# A minibinder for a bacterial response regulatory domain-containing protein

Target sequence: MVKRRILIIEDDDLLRQIYHKKLALEGFKLNHSSSGIGGLQLAKYFRPDLIILDIMLPGGVNGFDVLEALKKDPKTSATPVIVLTNLDSEKKTAMEIGAAEYIVKSEVSIDKVVKTIKRHVDEKSK

Starting binder sequence: SDEEIIREAAEIGDKMREVVEEAREVLEELGVDDEKAENELDDGEETYKDLKSFAKAAKNDPKVMQILIIIHGAIKDQLEDLRDLLKELKARQ

Backbone model:
């Protein structure tokens, strides 16, 4: 049985657990990283069908550098990246780098985020 | 432990190499163009070569050891996927 894979790159443990639980109920296989560096390694070896990326990552790693690295690597460049973040001013930059979607966490419900994820996974599978 | 993770990575790499080699033989015997299968086998080959290199280096390089820790679950999953691919190819013979 082949499940669609979602990688969550997000430092907030509680939020990761909430999305993990919700997306697992939708039949997805999940992996996660609290760091940009770990996220890039998992993008290569977990081979996700979709990546959720928070631009606001701790530890001095620029979330835009993570997004750029994902889009430059032929192994990951075709994988849709949904930026899900509290930062409300960087949509233009993220979309120019190649984000498939930019979502400000405070502006949308978790259920709407899940619907957006499902749409992008279904569109990729075409 | 670190030593167990290194040993498991080397074991997964060896098993992955065996599966990829057998799957390539079966695919050649089928005589069909199957780009998805070929890409998955190419990914598997890249991974088992990486694991061989990582297993040799991890004892003396903390950055490589951290990589092995991070990817441990993912490489197990990849081995399982490659085994499933081999099973599917054999069923087509």
């Amino acid at each position: 049985m082949v499940k669609r894979r979602i990688l969550i790159i997000e430092d907030d443990d509680l939020l990761r657990q909430i999305y993990h639980k919700k997306l697992a109920l939708e039949g997805f296989k999940l992996n996660h990283s609290s760091s940009g560096i770990g996220g890039l390694q998992l993008a290569k070896y977990f081979r996700p069908d979709l990546i959720i990326l928070d631009i606001m990552l701790p530890g001095g790693v620029n979330g835009f550098d993570v997004l750029e690295a994902l889009k430059k690597d032929p192994k990951t460049s075709a994988t849709p990246v949904i930026v899900l973040t509290n930062l409300d001013s960087e949509k233009k930059t993220a979309m120019e780098i190649g984000a498939a979607e930019y979502i400000v966490k405070s502006e949308v419900s978790i259920d709407k985020v899940v619907k957006t994820i499902k749409r992008h996974v279904d569109e990729k599978s075409k | 432990s670190d030593e167990e993770i290194i040993r498991e990575a080397a074991e997964i790499g060896d098993k992955m190499r065996e599966v990829v080699e057998e799957a390539r033989e079966v695919l050649e015997e089928l005589g069909v163009d199957d780009e998805k299968a070929e890409n998955e086998l190419d990914d598997g080959e890249e991974t088992y070569k990486d694991l061989k290199s990582f297993a040799k280096a991890a004892k003396n390089d903390p950055k490589v050891m951290q990589i092995l820790i991070i990817i441990h679950g993912a490489i197990k999953d990849q081995l399982e996927d490659l085994r499933d691919l081999l099973k599917e190819l054999k069923a087509r013979q």

All structures and binding outcomes described here came from computational prediction, not from measurement.

## Binder helices 2 and 3

Consider F54I, Q66R, I75L and L85I, which together worsened predicted binding relative to the starting design, the first baseline. Binder positions 54 and 75 only grazed target Tyr45 before and after, while 66 and 85 had no lasting contact with the target. Binder Glu40 gained a salt bridge to target Arg47, so the contacts did not explain the decline. The variant was set aside.

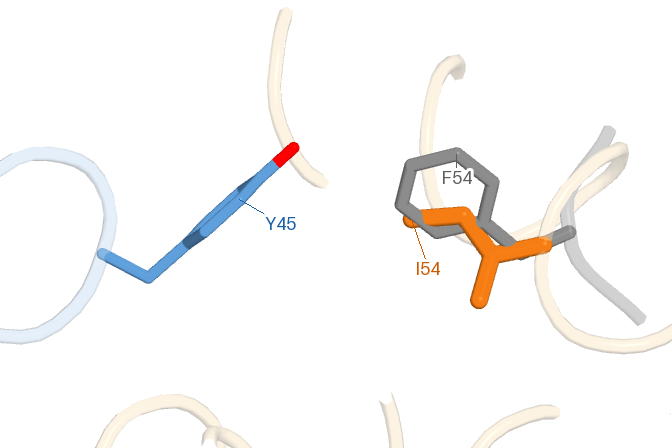
F54I near target Tyr45, with the old side chain in gray, the new one in orange and target residues in blue. Throughout, dashed lines are the polar contacts of just the one model drawn; the text goes by what most predictions agree on, which may be fewer bonds.

The model said D81Y left the interface about as strong as before. Binder Asp81, on helix 3, had formed a salt bridge with target Arg47, whereas the tyrosine rested against target Val2. Binder Glu40 paired with Arg47 and binder Glu46 added packing against target Lys75, which may have offset the loss. The baseline kept Asp81.

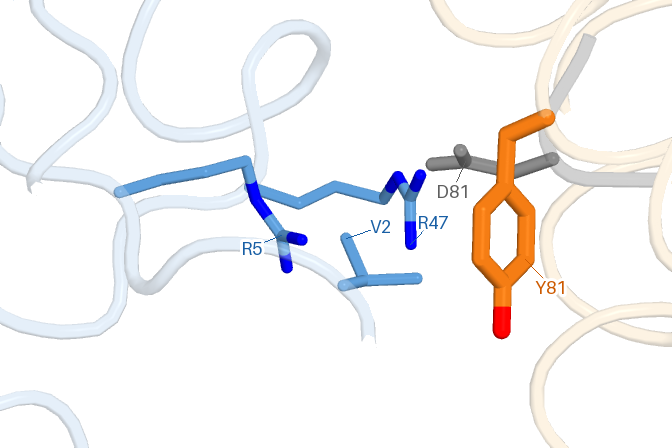
D81Y with target Val2, Arg5 and Arg47.

With E46M, I70M, I71V and A74L engineered into the binder, the target was predicted to find it a far looser partner. The model could not place this variant reliably, and it was dropped. In the baseline, binder Glu46 paired with target Lys44 and Lys75, while binder Ile70, Ile71 and Ala74 covered target Gly38, Leu42, Tyr45 and Phe46. Removing a charge while reshaping that nonpolar face was probably too disruptive, though no single substitution could be blamed.

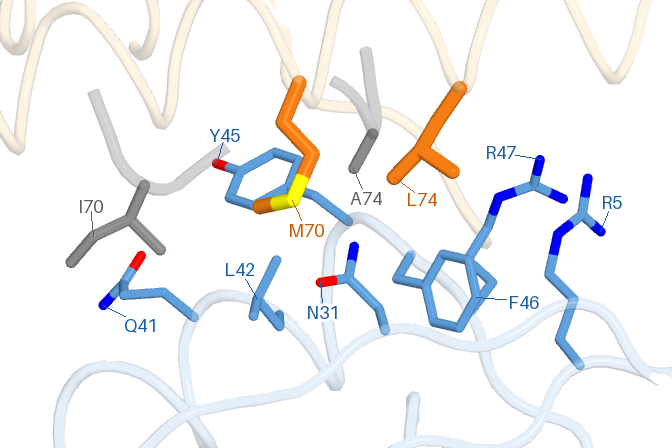
A74L and I70M laid onto the baseline pose, with target Arg5, Asn31, Gln41, Leu42, Tyr45, Phe46 and Arg47.

## The target's Gln41 to Arg47 stretch

Our calculations indicated that I67T with Q78H favored complex formation, and this variant became the baseline. Both positions lie on binder helix 3. Thr67 touched target Gln41 as the isoleucine had. His78 kept the glutamine's contact with target Arg47 and added a hydrogen bond, while binder Glu46 gained packing against target Lys75. A neutral histidine can both lie against an arginine and accept a hydrogen bond from it, a plausible source of the gain, although the two substitutions were not separated.

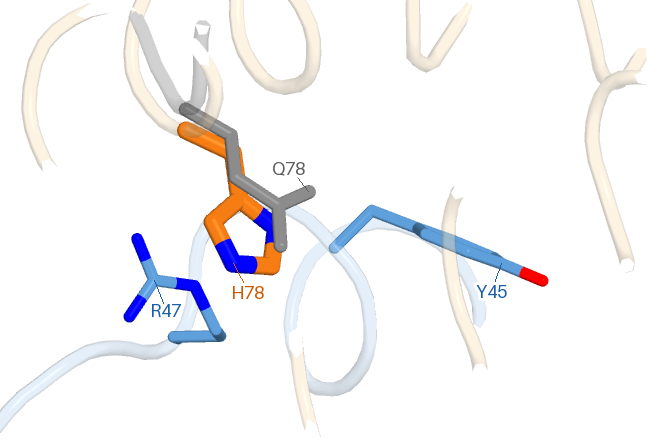
Q78H with target Tyr45 and Arg47.

The combined E46R and A74R change seemed to hurt predicted binding severely, leaving no trustworthy binding mode, and was discarded. Binder Glu46 had paired with target Lys44 and Lys75, which an arginine would be expected to repel. Binder Ala74 had sat against target Tyr45 and Phe46, probably with little room for a long side chain. Either substitution could have been responsible.

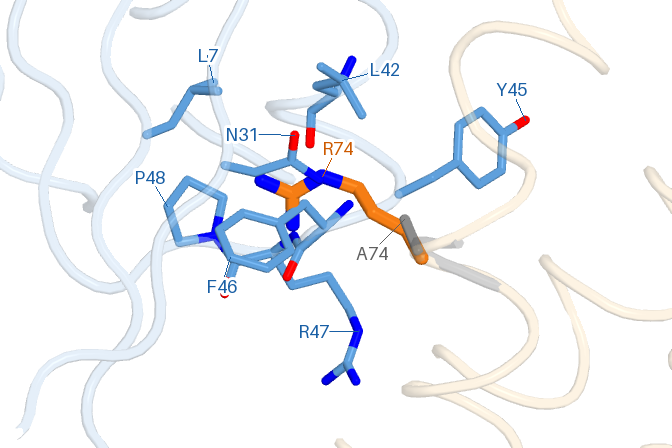
A74R laid onto the baseline pose, with target Leu7, Asn31, Leu42, Tyr45, Phe46, Arg47 and Pro48.

Consider next F54H, I70V, A74Y and H78W, which made predicted binding much worse and were not kept. The binder left the patch around target Leu42, Tyr45, Phe46 and Arg47 for a different surface. Its His54 now met target Asp12 and Leu14, Val70 met Lys105 and Ile110, Tyr74 met Lys22 and Ile110, and Trp78 met Gln17, Ile18 and Lys21. The move suggested that the original site could not accommodate this set, perhaps because of the bulky rings at 74 and 78.

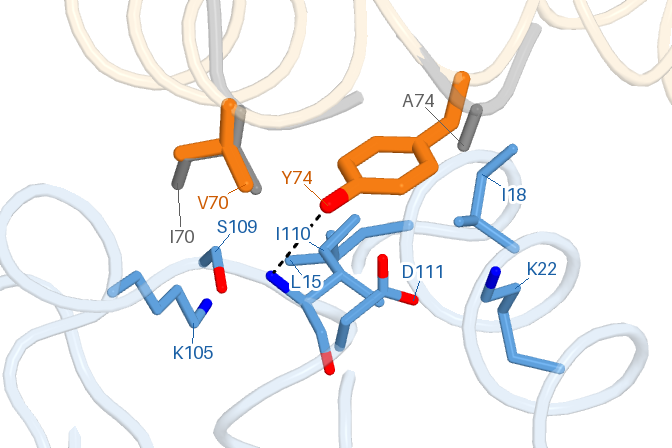
A74Y and I70V, with the old binder laid onto the new pose, beside target Leu15, Ile18, Lys22, Lys105, Ser109, Ile110 and Asp111.

The model said I70V, A74L, I75F and D77A together greatly weakened the interface. It found no dependable placement, and the baseline stood. The set shortened the binder side chain covering target Gly38 and Leu42, added bulk at the previously disengaged position 75, and removed binder Asp77's salt bridge to target Lys29. It also enlarged binder Ala74, again raising the possibility of crowding against target Tyr45 and Phe46.

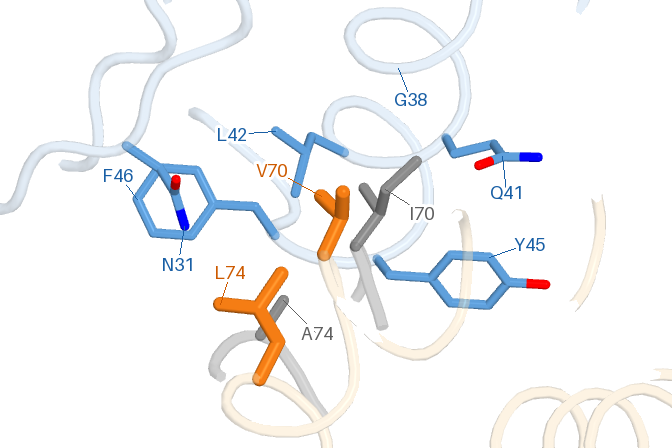
A74L and I70V with target Asn31, Gly38, Gln41, Leu42, Tyr45 and Phe46.

With H78K alone built in, the binder was predicted to be a much looser partner, so His78 stayed. The histidine had packed against and hydrogen-bonded to target Arg47, but the lysine merely brushed target Lys44, Tyr45 and Arg47. Binder Asp81 lost its salt bridge to Arg47, binder Asp43 gained one, and binder Glu46 lost its packing against target Lys75. A flexible cation was probably a poor substitute for a compact hydrogen-bonding ring beside an arginine.

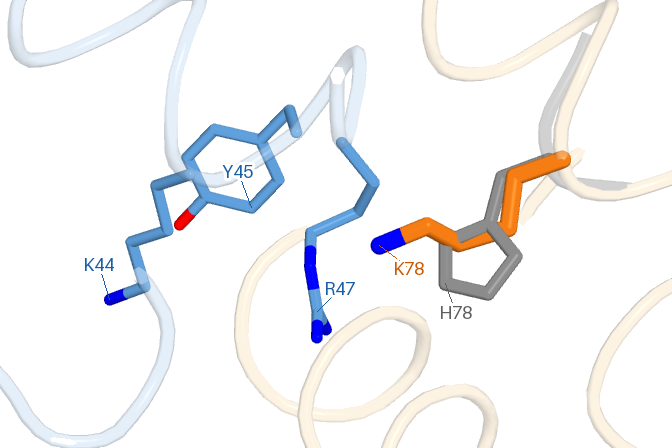
H78K with target Lys44, Tyr45 and Arg47.

Our calculations indicated that I71P with H78Y strongly disfavored complex formation. No credible complex emerged, and neither substitution was kept. Binder Ile71 had lain against target Gln41 and Tyr45, and proline, lacking a backbone amide hydrogen, may have distorted helix 3 there. The tyrosine also replaced the histidine bonded to target Arg47, so the cause remained ambiguous.

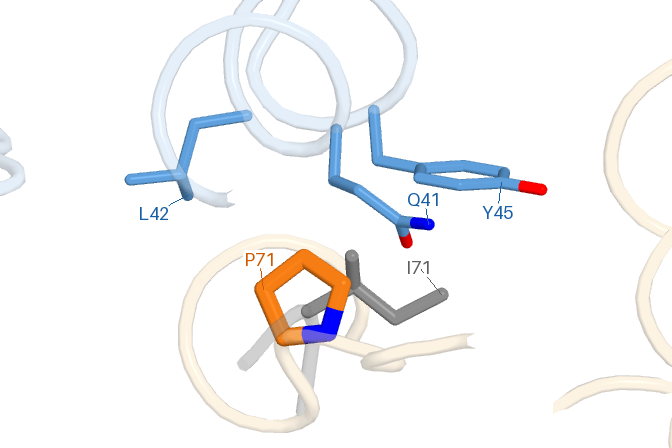
I71P with target Gln41, Leu42 and Tyr45.

## The edge by target Arg5, Lys29 and Arg47

The D77L change seemed to help predicted binding and entered the baseline. Binder Asp77, on helix 3, had made a salt bridge with target Lys29. Leucine instead nestled against target Arg5, Lys29 and Phe46. Arginine and lysine have hydrocarbon stems, and these, with the phenylalanine ring, apparently offered a nonpolar surface worth more than the ion pair.

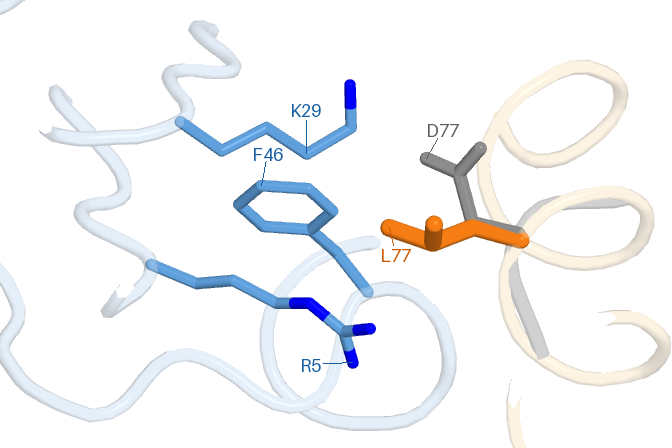
D77L with target Arg5, Lys29 and Phe46.

Consider H78M with D81E, which sharply worsened predicted binding and went no further. Binder Glu81 preserved the aspartate's salt bridges to target Arg5 and Arg47, and binder Asp43 gained one to Arg47. Binder Met78 still touched Arg47 but lacked the histidine's hydrogen bond. That was the most visible loss, though the longer acid at 81 may also have contributed.

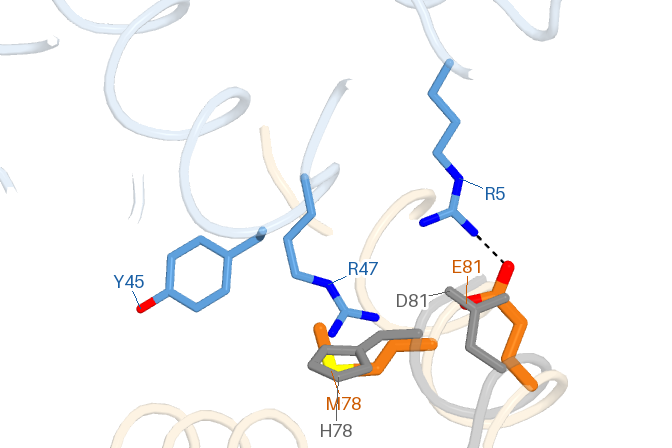
D81E and H78M with target Arg5, Tyr45 and Arg47.

## Target Lys75, Phe46 and Tyr45

The model said N39K, E46D, T67I and I75V together strengthened the interface, and all four were carried forward. On binder helix 2, position 39 remained uninvolved, while Asp46 kept the salt bridge to target Lys75 and also packed against it. On helix 3, the restored Ile67 still met target Gln41, and Val75 settled against target Tyr45, which the isoleucine had only skimmed. A closer fit at 46 and 75 could explain the gain, but no substitution was tested alone.

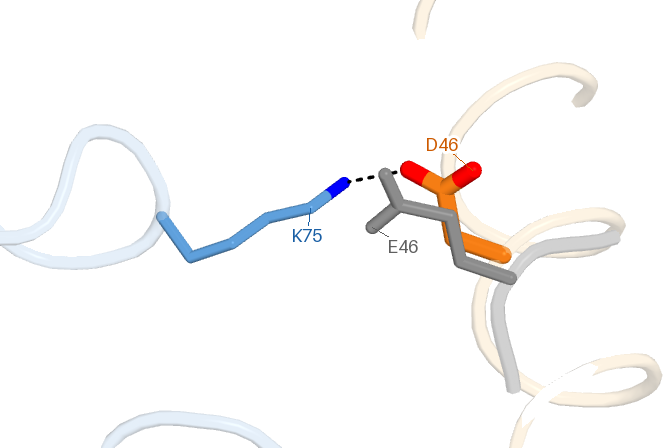
E46D with target Lys75.

With L77F introduced, the target was expected to find the binder a looser partner, and Leu77 was retained. Phenylalanine reached the same target residues as leucine: Arg5, Lys29 and Phe46. However, binder Ala74 lost contact with target Tyr45, while binder Glu40 gained a salt bridge to target Arg47. The larger, rigid ring may have nudged helix 3 out of its close fit.

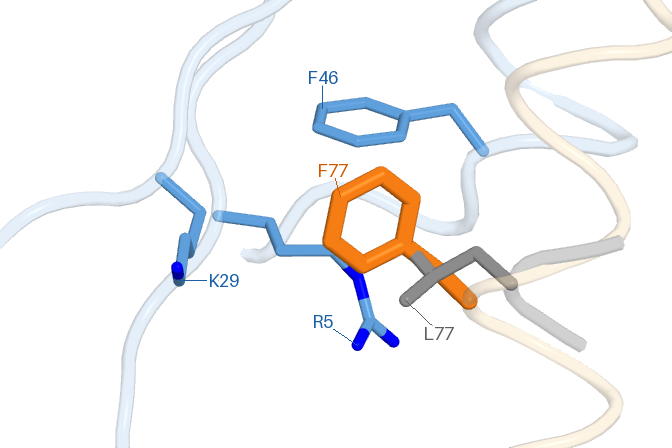
L77F with target Arg5, Lys29 and Phe46.

Our calculations indicated that D50W heavily disfavored complex formation; the binder could no longer be positioned with confidence, and the substitution was rejected. Binder Asp50, on helix 2, had formed a salt bridge with target Lys44 and both hydrogen-bonded to and leaned on target Tyr45. Tryptophan removed the charge and added considerable bulk, so this single substitution suggested a strong preference for a small acid there.

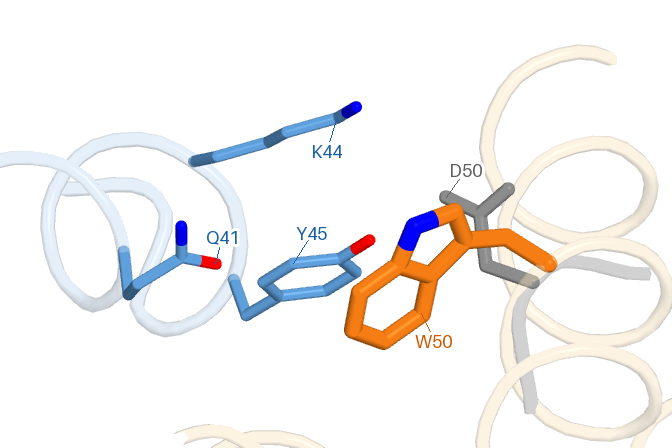
D50W laid onto the baseline pose, with target Gln41, Lys44 and Tyr45.

The paired F54K and H78Q change seemed to hurt predicted binding badly, and the baseline was unchanged. Binder Phe54 had rested on target Tyr45, which the lysine scarcely reached. Binder Gln78 touched target Arg47 without the histidine's hydrogen bond, and binder Asp50 lost its salt bridge to target Lys44. Contacts thus weakened on both helices, which probably compounded the damage.

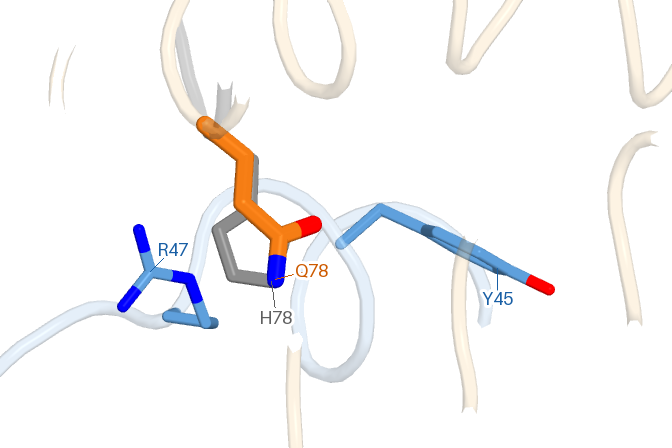
H78Q with target Tyr45 and Arg47.

Consider D2N, D46S, L77D and H78F, which worsened predicted binding and were not adopted. Binder position 2, on helix 1, stayed out of the interface. Binder Ser46 offered target Lys75 a hydrogen bond in place of a salt bridge, Asp77 traded the leucine's packing for an ion pair with target Lys29, and Phe78 touched target Arg47 without hydrogen bonding. Salt bridges from binder Asp43, Asp50 and Asp81 to target Lys75, Lys44 and Arg5, respectively, also disappeared. The decline could not be assigned to any one of these losses.

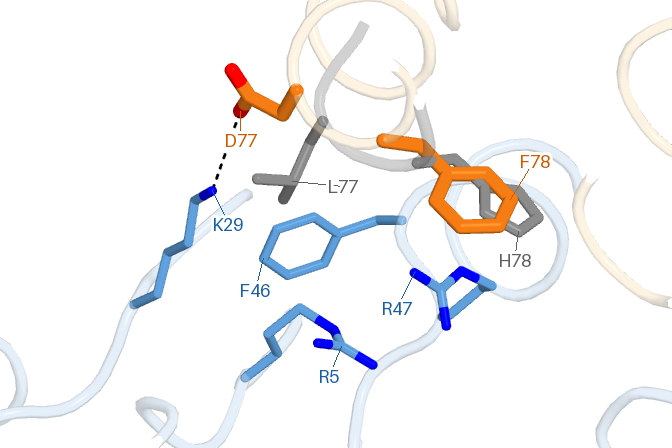
L77D and H78F with target Arg5, Lys29, Phe46 and Arg47.

## The resulting interface

The best design carried N39K, E46D, I75V, D77L and Q78H relative to the start. Its predicted binding was far better than the starting design's, and its interface was modelled with confidence.

Final binder sequence: SDEEIIREAAEIGDKMREVVEEAREVLEELGVDDEKAEKELDDGEDTYKDLKSFAKAAKNDPKVMQILIIIHGAVKLHLEDLRDLLKELKARQ

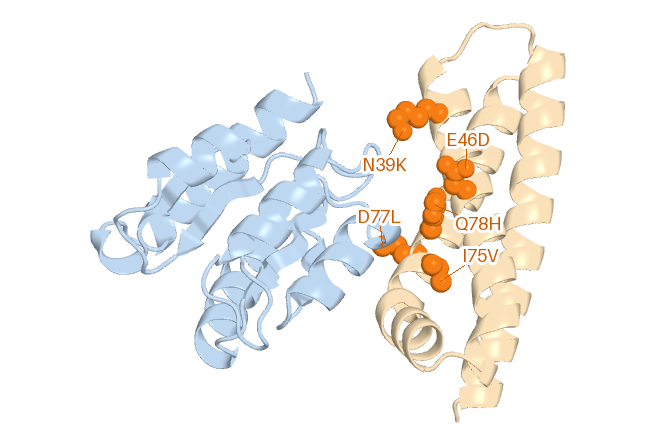
The final complex, with the target in pale blue, the binder in pale orange and side chains that differ from the start as orange spheres.

The predictions favored a nonpolar center around target Tyr45, formed by binder Thr47, Phe54, Ile71, Ala74 and Val75, with binder Ile67 and Ile70 covering target Gln41 and Leu42. Around it they favored acids facing the target's basic residues: binder Asp43 and Asp46 toward Lys75, Asp50 toward Lys44 and the Tyr45 hydroxyl, and Asp81 toward Arg5 and Arg47. Position 81 also tolerated tyrosine in the starting design. At binder position 77, leucine was preferred to both aspartate and phenylalanine against target Arg5, Lys29 and Phe46. At 78, the preference was for histidine, able to pack against and hydrogen-bond to target Arg47.

The clearest substitutions to avoid, each predicted to be very costly on its own, were tryptophan at binder position 50 and lysine at 78. The predictions also argued against arginine at 46, proline at 71 and enlarging Ala74, although those appeared only alongside other substitutions.